Researcher: The target is a Drosophilinae protein with a telomeric single-stranded DNA binding POT1/Cdc13 domain. Its sequence, possibly a single domain, is: MDEDEQDKERDLEDVLDNFFIRKPNQSNANNANKNFSNVGPTIHKAIPLTLRDISRSRPDADRSNVFITKNWHFQTCVAYAFVAGRCVPNKTFYKYIIDDGTDSMELSIYANIAKHRQIISLYNEATVLSGVSGTEEDKKLSGSMSRLLLEAKESIDASAIAPGMNLMLEGRPNMFRGKVGFEAFSFCLDNDRSRKMEIAFNDHLLDWYKNNMAKEN

The starting design is a 63-residue minibinder: SKKRKRHLTRTLKLVRFILFFRRELLNLGIKSGDDISPVEEDLEVLEEAEEKLEEAIEEEDKN

Predicted starting complex, target first:
């Protein structure tokens, strides 16, 4: 009994320590440098794009991990697409064919087995912690932790993706053998019959176009 | 007690991890205009719990 409790405690501590190593959000890009008005073109993150916009992108010659479409420079983008098919995965990536009506391309999602195991371990720990108390506040906390961890698990578990599903994706273009595909860092399955996620993406896309396509002229 | 402090500290670490991790996932939903109302409710629960856990741990340190 005592060894089992000690092993569970070490497992949680190891997961937390390894997961947070040198990636707390406090070290994000410091906005103090945004005071320089002579900086070059804005490099965007998480801009909404169609698959056609993505397929027409090219890498920036001077800056790694920067891509260009319609004179927009970006590191990451967001897309909403239908899963048309599943491709043969490899040890590194799950692969799919996605289509948003403007184009189709290969989707690659990194099979991060170590992080997937870490999320599962934390989910199990959260359910164990909820079992030690019966107060309404403790039940509420346990429920909230479990829901948030389940969403995290589903956002990194690409094995649940199947043809016929819709996805919201965040990632970047992936150029391989003369073809443009999409490498996703994260995804969200759209299982909601209300279609709120699809509508929100389309509203964001239209707003982005309205505010940024006028500059092309 | 030592057991109680260990439990509170472990719970606080878990709460903080979930808040940090969910902020990374929420960026996708916020940037796309996704409906995040249920997630916001759960995040508020964890933020309130974080404050209570910090206070409880400080009370254990005084004893």

How does it sit on the target?

Modeller: All the structures and binding changes here are computed predictions, not laboratory measurements. The binder uses two helices. On the first, L14, F17, I18 and F21 meet a hydrophobic surface that includes target F19, L122, M145 and L149. On the second, D42, V45 and L46 lie along the target helix bearing L141, S144 and L148. Salt bridges also link the chains.

Researcher: Binder D42 forms a hydrogen bond with target S144 and a salt bridge with R147, and touches L148. Does binding get worse or better with D42G?

Modeller: Far worse, the prediction says, and the mutant has no reliable placement. Glycine cannot make those side-chain interactions and probably loosens the helix too. The starting design remains our template, the best so far and the base for the next substitution.

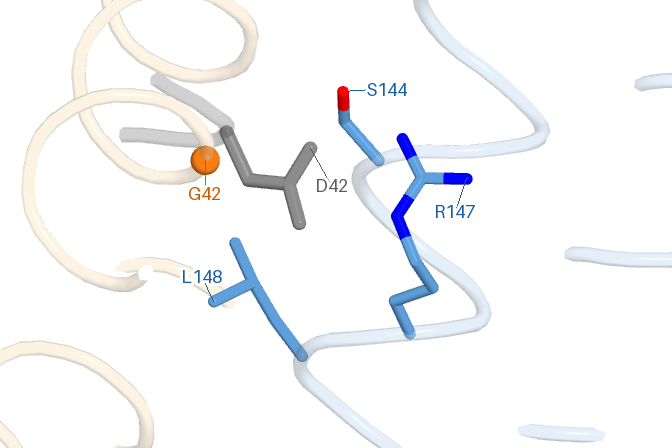
D42G is overlaid on the template's pose, with the old side chain gray, the new residue orange, and target S144, R147 and L148 blue. Here and below, any dashes link polar atoms that lie close in one sampled model; the description keeps to bonds found in a majority of the models.

Researcher: Binder S32, at the end of the first helix, only grazes target A200. Does S32Y make the binder stickier?

Modeller: Yes, it is predicted to be much stickier, and becomes the template. Y32 rests against target V78, M168, A200, F201 and H204, and hydrogen-bonds to H204. The ring seems to fill a hydrophobic site beyond serine's reach while offering a polar tip to the histidine. Elsewhere, binder V15 gains contact with target L141.

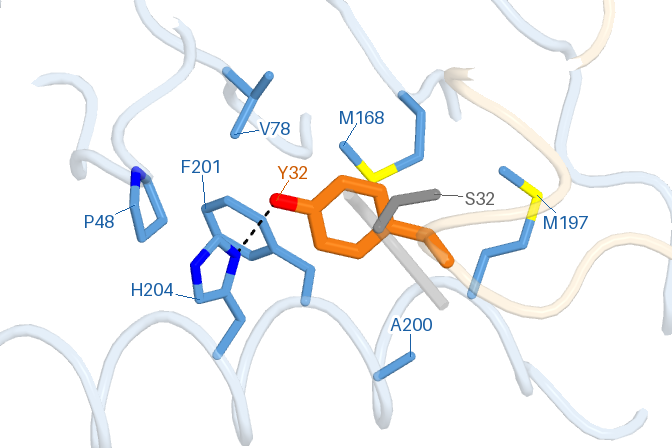
S32Y is shown with target V78, M168, A200, F201 and H204.

Researcher: Binder L28, on the first helix, now touches target M168, L169, E170, S186 and F187. Is L28V an improvement?

Modeller: No, a predicted regression, so leucine stays. Valine keeps most of those neighbours but trades target S186 for V78, and binder V39 loses target L148 and E151. A shorter side chain that branches near the backbone may fit these strands less well, and is less suited to a helix.

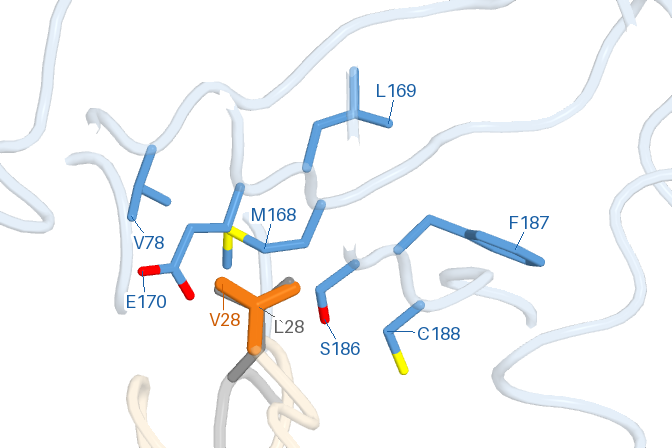
L28V is shown beside target V78, M168, L169, E170, S186 and F187.

Researcher: Binder F17 lies against target L16, F19 and L122, while D42 holds target S144, R147 and L148. Is F17M/D42N a worse binder than the template?

Modeller: Yes, it is expected to bind far worse, and neither substitution is kept. No dependable pose emerges. Methionine gives up the broad aromatic face, and asparagine the charge that pairs with target R147. Either loss could be responsible, or both.

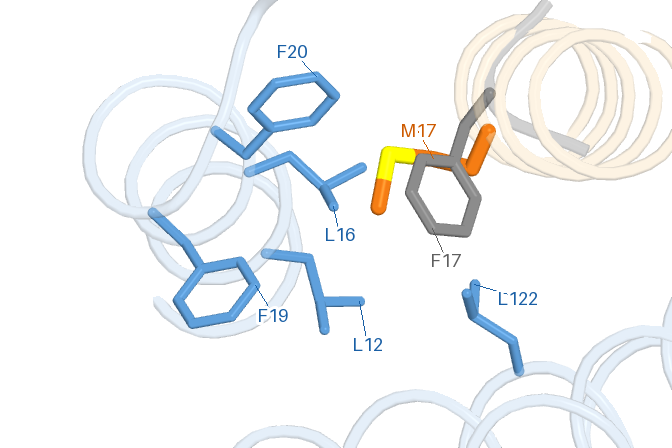
F17M is shown among target L12, L16, F19, F20 and L122.

Researcher: Binder G33, in the loop between the helices, just brushes target K196. Is binding worse or better with G33S?

Modeller: Worse, by the prediction, so glycine stays. Serine finds no lasting partner. Binder F17 gains target I119, but binder R22, L28 and D34 lose target A152, S186 and C188, respectively. Glycine may permit a turn that positions the surrounding residues.

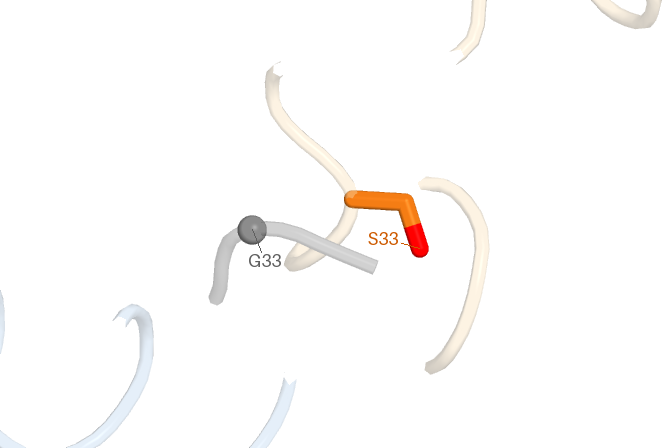
G33S is shown with no target residue near enough to draw.

Researcher: Binder I18 nestles among target M145, L148 and L149. Does I18Y make the binder stickier?

Modeller: No, far less sticky as modelled, with no trustworthy bound arrangement. Tyrosine is probably too bulky here, and may push a hydroxyl into nonpolar surroundings. The template keeps I18.

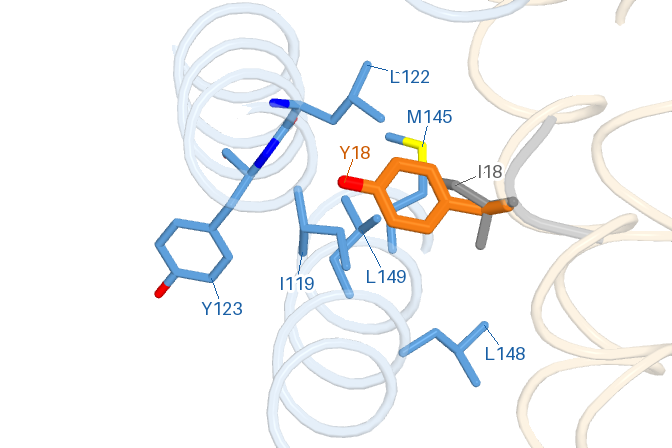
I18Y is overlaid on the template's pose near target L122, M145, L148 and L149.

Researcher: Binder N27, on the first helix, has no consistent contact with the target. Does N27K improve binding?

Modeller: Yes, a predicted improvement, and it joins S32Y in the template. Lysine has no consistent partner either, so the contacts do not explain the gain. Its greater tendency to form a helix is one possibility.

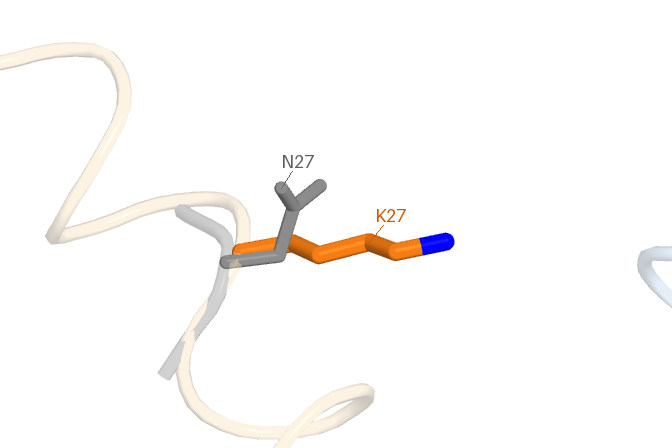
N27K is shown without target residues, as none lies close enough.

Researcher: Binder F21 touches target F19, I119 and A152, and L28 covers the strands around target M168 and F187. Is F21A/L28Y a worse binder than the template?

Modeller: Yes, its computed binding is far worse, and the pair is dropped. A21 touches only target F20, and Y28 only target V78. Binder Y32 loses V78, and binder D34 comes near the like-charged target D192. Alanine may leave a gap and tyrosine may crowd the strands, but their effects cannot be separated.

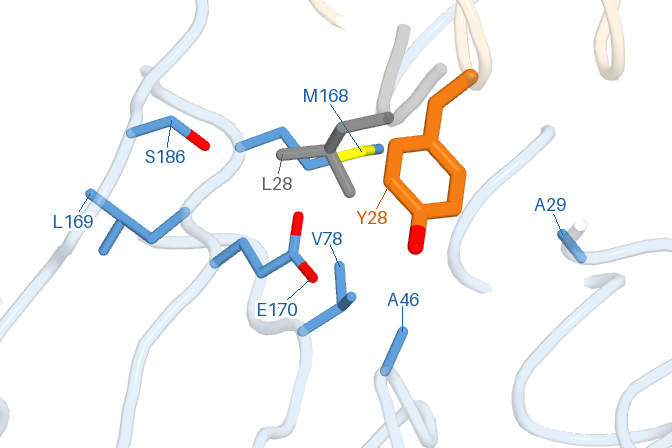
L28Y is shown with target V78, M168, L169, E170 and S186.

Researcher: Binder L25, on the first helix, leans on target A152 and I156. Does L25I make binding worse or better?

Modeller: Worse is the prediction, so L25 stays. Isoleucine holds neither contact steadily, and the salt bridge from binder K13 to target E13 also goes. The two side chains are the same size, which suggests that the position of the branch matters.

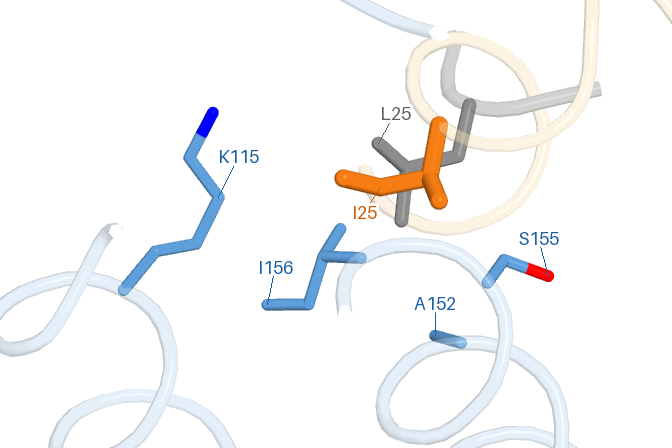
L25I is shown near target A152, S155 and I156.

Researcher: Binder D34, in the loop, rests on target M197. Does D34I make the binder stickier?

Modeller: No, it is predicted to be less sticky and is not kept. Isoleucine still touches M197, but binder Y32 loses its hydrogen bond to target H204, and binder V39 loses target E151. Aspartate may support a loop shape that matters more than a greasier contact with methionine.

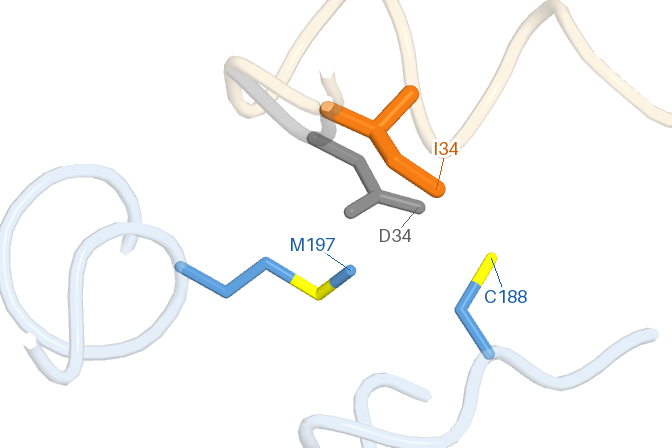
D34I is shown beside target C188 and M197.

Researcher: On the first helix, binder R22 touches target L148 and A152, hydrogen-bonds to the L148 backbone and forms a salt bridge with E151. Binder E24 has no regular partner. Is R22H/E24Y an improvement?

Modeller: No, a large predicted regression, leaving the template unchanged. H22 keeps the backbone hydrogen bond and touches target L148 and E151 without the salt bridge, while Y24 finds no partner. Binder V15 and L25 lose target L141 and I156, respectively. The helix may sit less snugly, though neither substitution can be singled out.

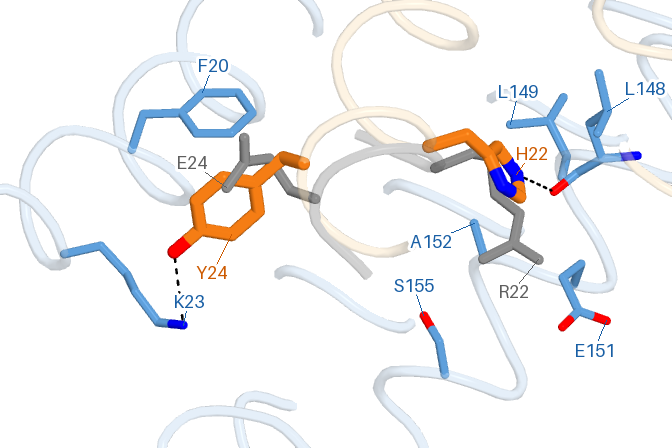
R22H/E24Y is shown with target F20, K23, L148, E151 and A152.

Researcher: Binder L46, on the second helix, fits among target L141, S144, M145 and L148. Is the binder worse after L46Y?

Modeller: Yes, it is expected to bind far worse, and its position on the target becomes uncertain. The site probably accommodates a large, rigid ring poorly. Leucine stays.

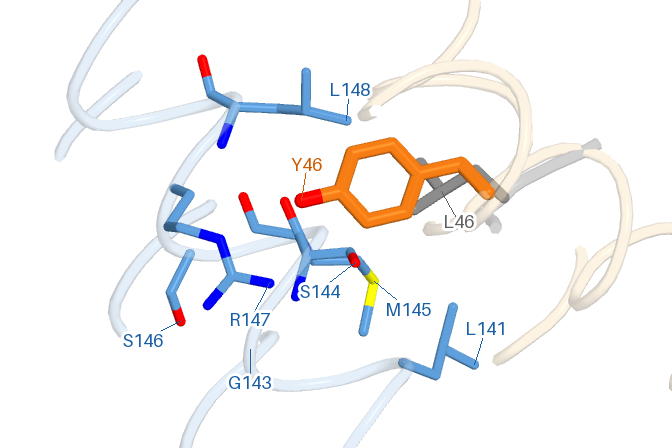
L46Y is overlaid on the template's pose beside target L141, S144, M145 and L148.

Researcher: Binder F21 still meets target F19, I119 and A152, and R22 meets target L148, E151 and A152. Does binding get worse or better with F21L/R22M?

Modeller: Better, the prediction says, and both enter the template. L21 keeps target F19 and A152, M22 lies along L148, E151 and A152, and binder L14 gains target L122. Arginine's salt bridge and hydrogen bond are gone, so they appear dispensable in this pairing. Medium-sized hydrophobic side chains may let the helix settle better, but the credit belongs to the pair.

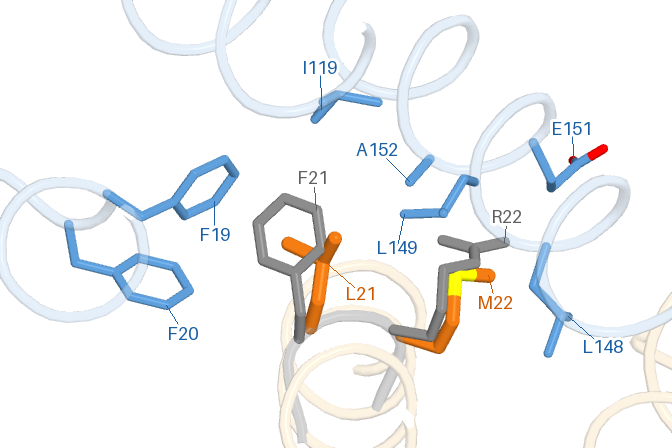
F21L/R22M is shown with target F19, I119, L148, E151 and A152.

Researcher: Binder R6, early in the first helix, has only a glancing contact with target E5. Does R6A make the binder stickier?

Modeller: No, about equally sticky as modelled, so the template keeps R6. Alanine makes no persistent contact, and arginine apparently contributes little here.

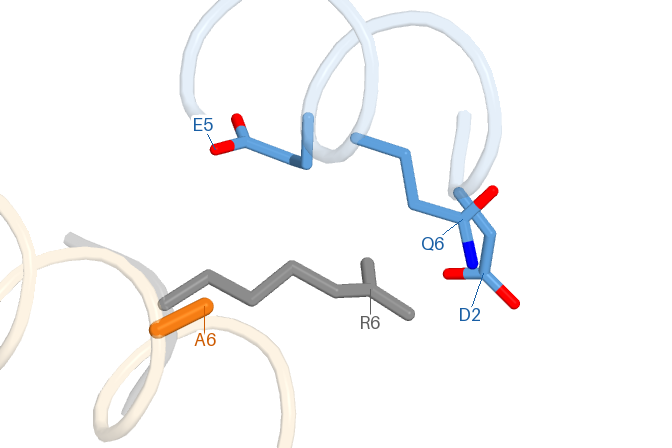
R6A is shown near target D2, E5 and Q6.

Researcher: Binder L46 still sits among target L141, S144, M145 and L148. Is L46F an improvement?

Modeller: No, a large predicted regression, and it is set aside. Phenylalanine touches the same residues, but binder L14 loses target L122 and E125, while new contacts appear, such as binder L26 with target E151. The ring may shift the binder. Since tyrosine also fares badly, aromatic bulk is a likelier problem than the hydroxyl alone.

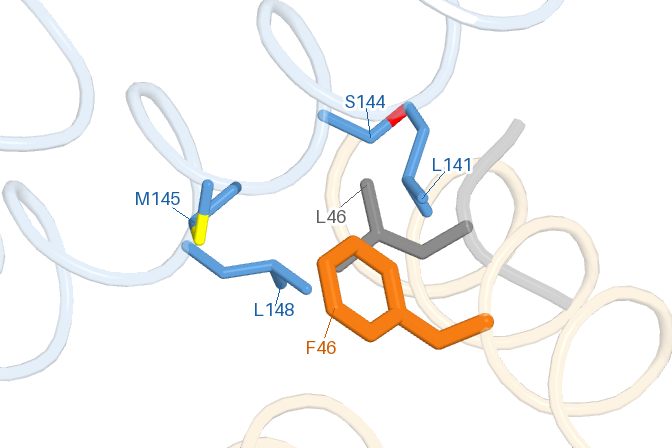
L46F is shown among target L141, S144, M145 and L148.

Researcher: Binder K3, near the start of the first helix, has no stable target contact. Is K3F a worse binder than the template?

Modeller: No, it is predicted to bind about the same, and K3 stays. Phenylalanine finds no partner either, probably because this position lies outside the interface.

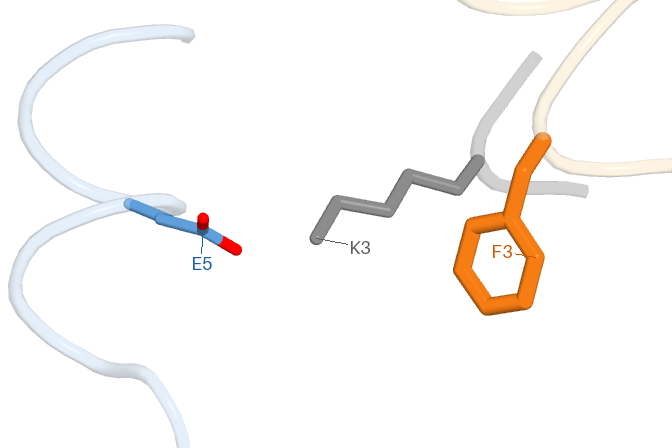
K3F is shown with target E5.

Researcher: Which design ranks best overall?

Modeller: The F21L/R22M/N27K/S32Y mutant, which has a confidently modelled interface and is predicted to bind far better than the start. Its sequence is: SKKRKRHLTRTLKLVRFILFLMRELLKLGIKYGDDISPVEEDLEVLEEAEEKLEEAIEEEDKN

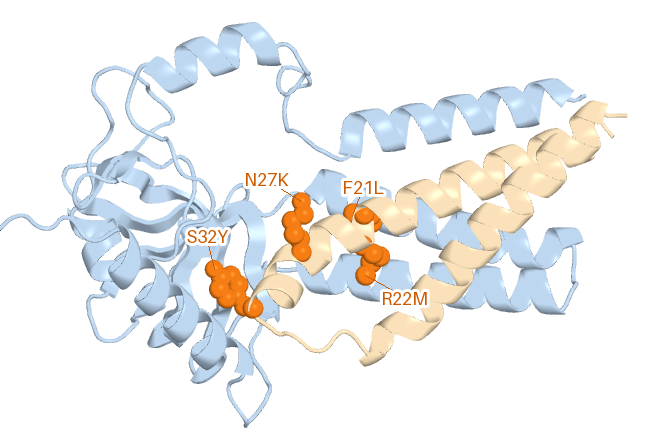
The final complex is shown with the target pale blue, the binder pale orange, and the F21L, R22M, N27K and S32Y side chains as orange spheres.

Researcher: What does this target want from a binder?

Modeller: The predictions favor a closely fitted hydrophobic face. On the binder's first helix, that means isoleucine at 18 against target M145, L148 and L149, leucines at 25 and 28, and tyrosine at 32 reaching target F201 and H204. Binder L21 and M22 are favored together, and L14 and F17 extend the face, although their separate contributions are untested. On the second helix, the predictions favor leucine at 46 and aspartate at 42, paired with target S144 and R147. They also prefer the binder's G33 and D34 loop, and lysine over asparagine at 27, while positions 3 and 6 seem tolerant.

They argue against tyrosine at 18, aromatic rings at 46, branching near the backbone at 25 or 28, and glycine at 42. Added bulk appears to help where the target has room for it, as it does at binder position 32.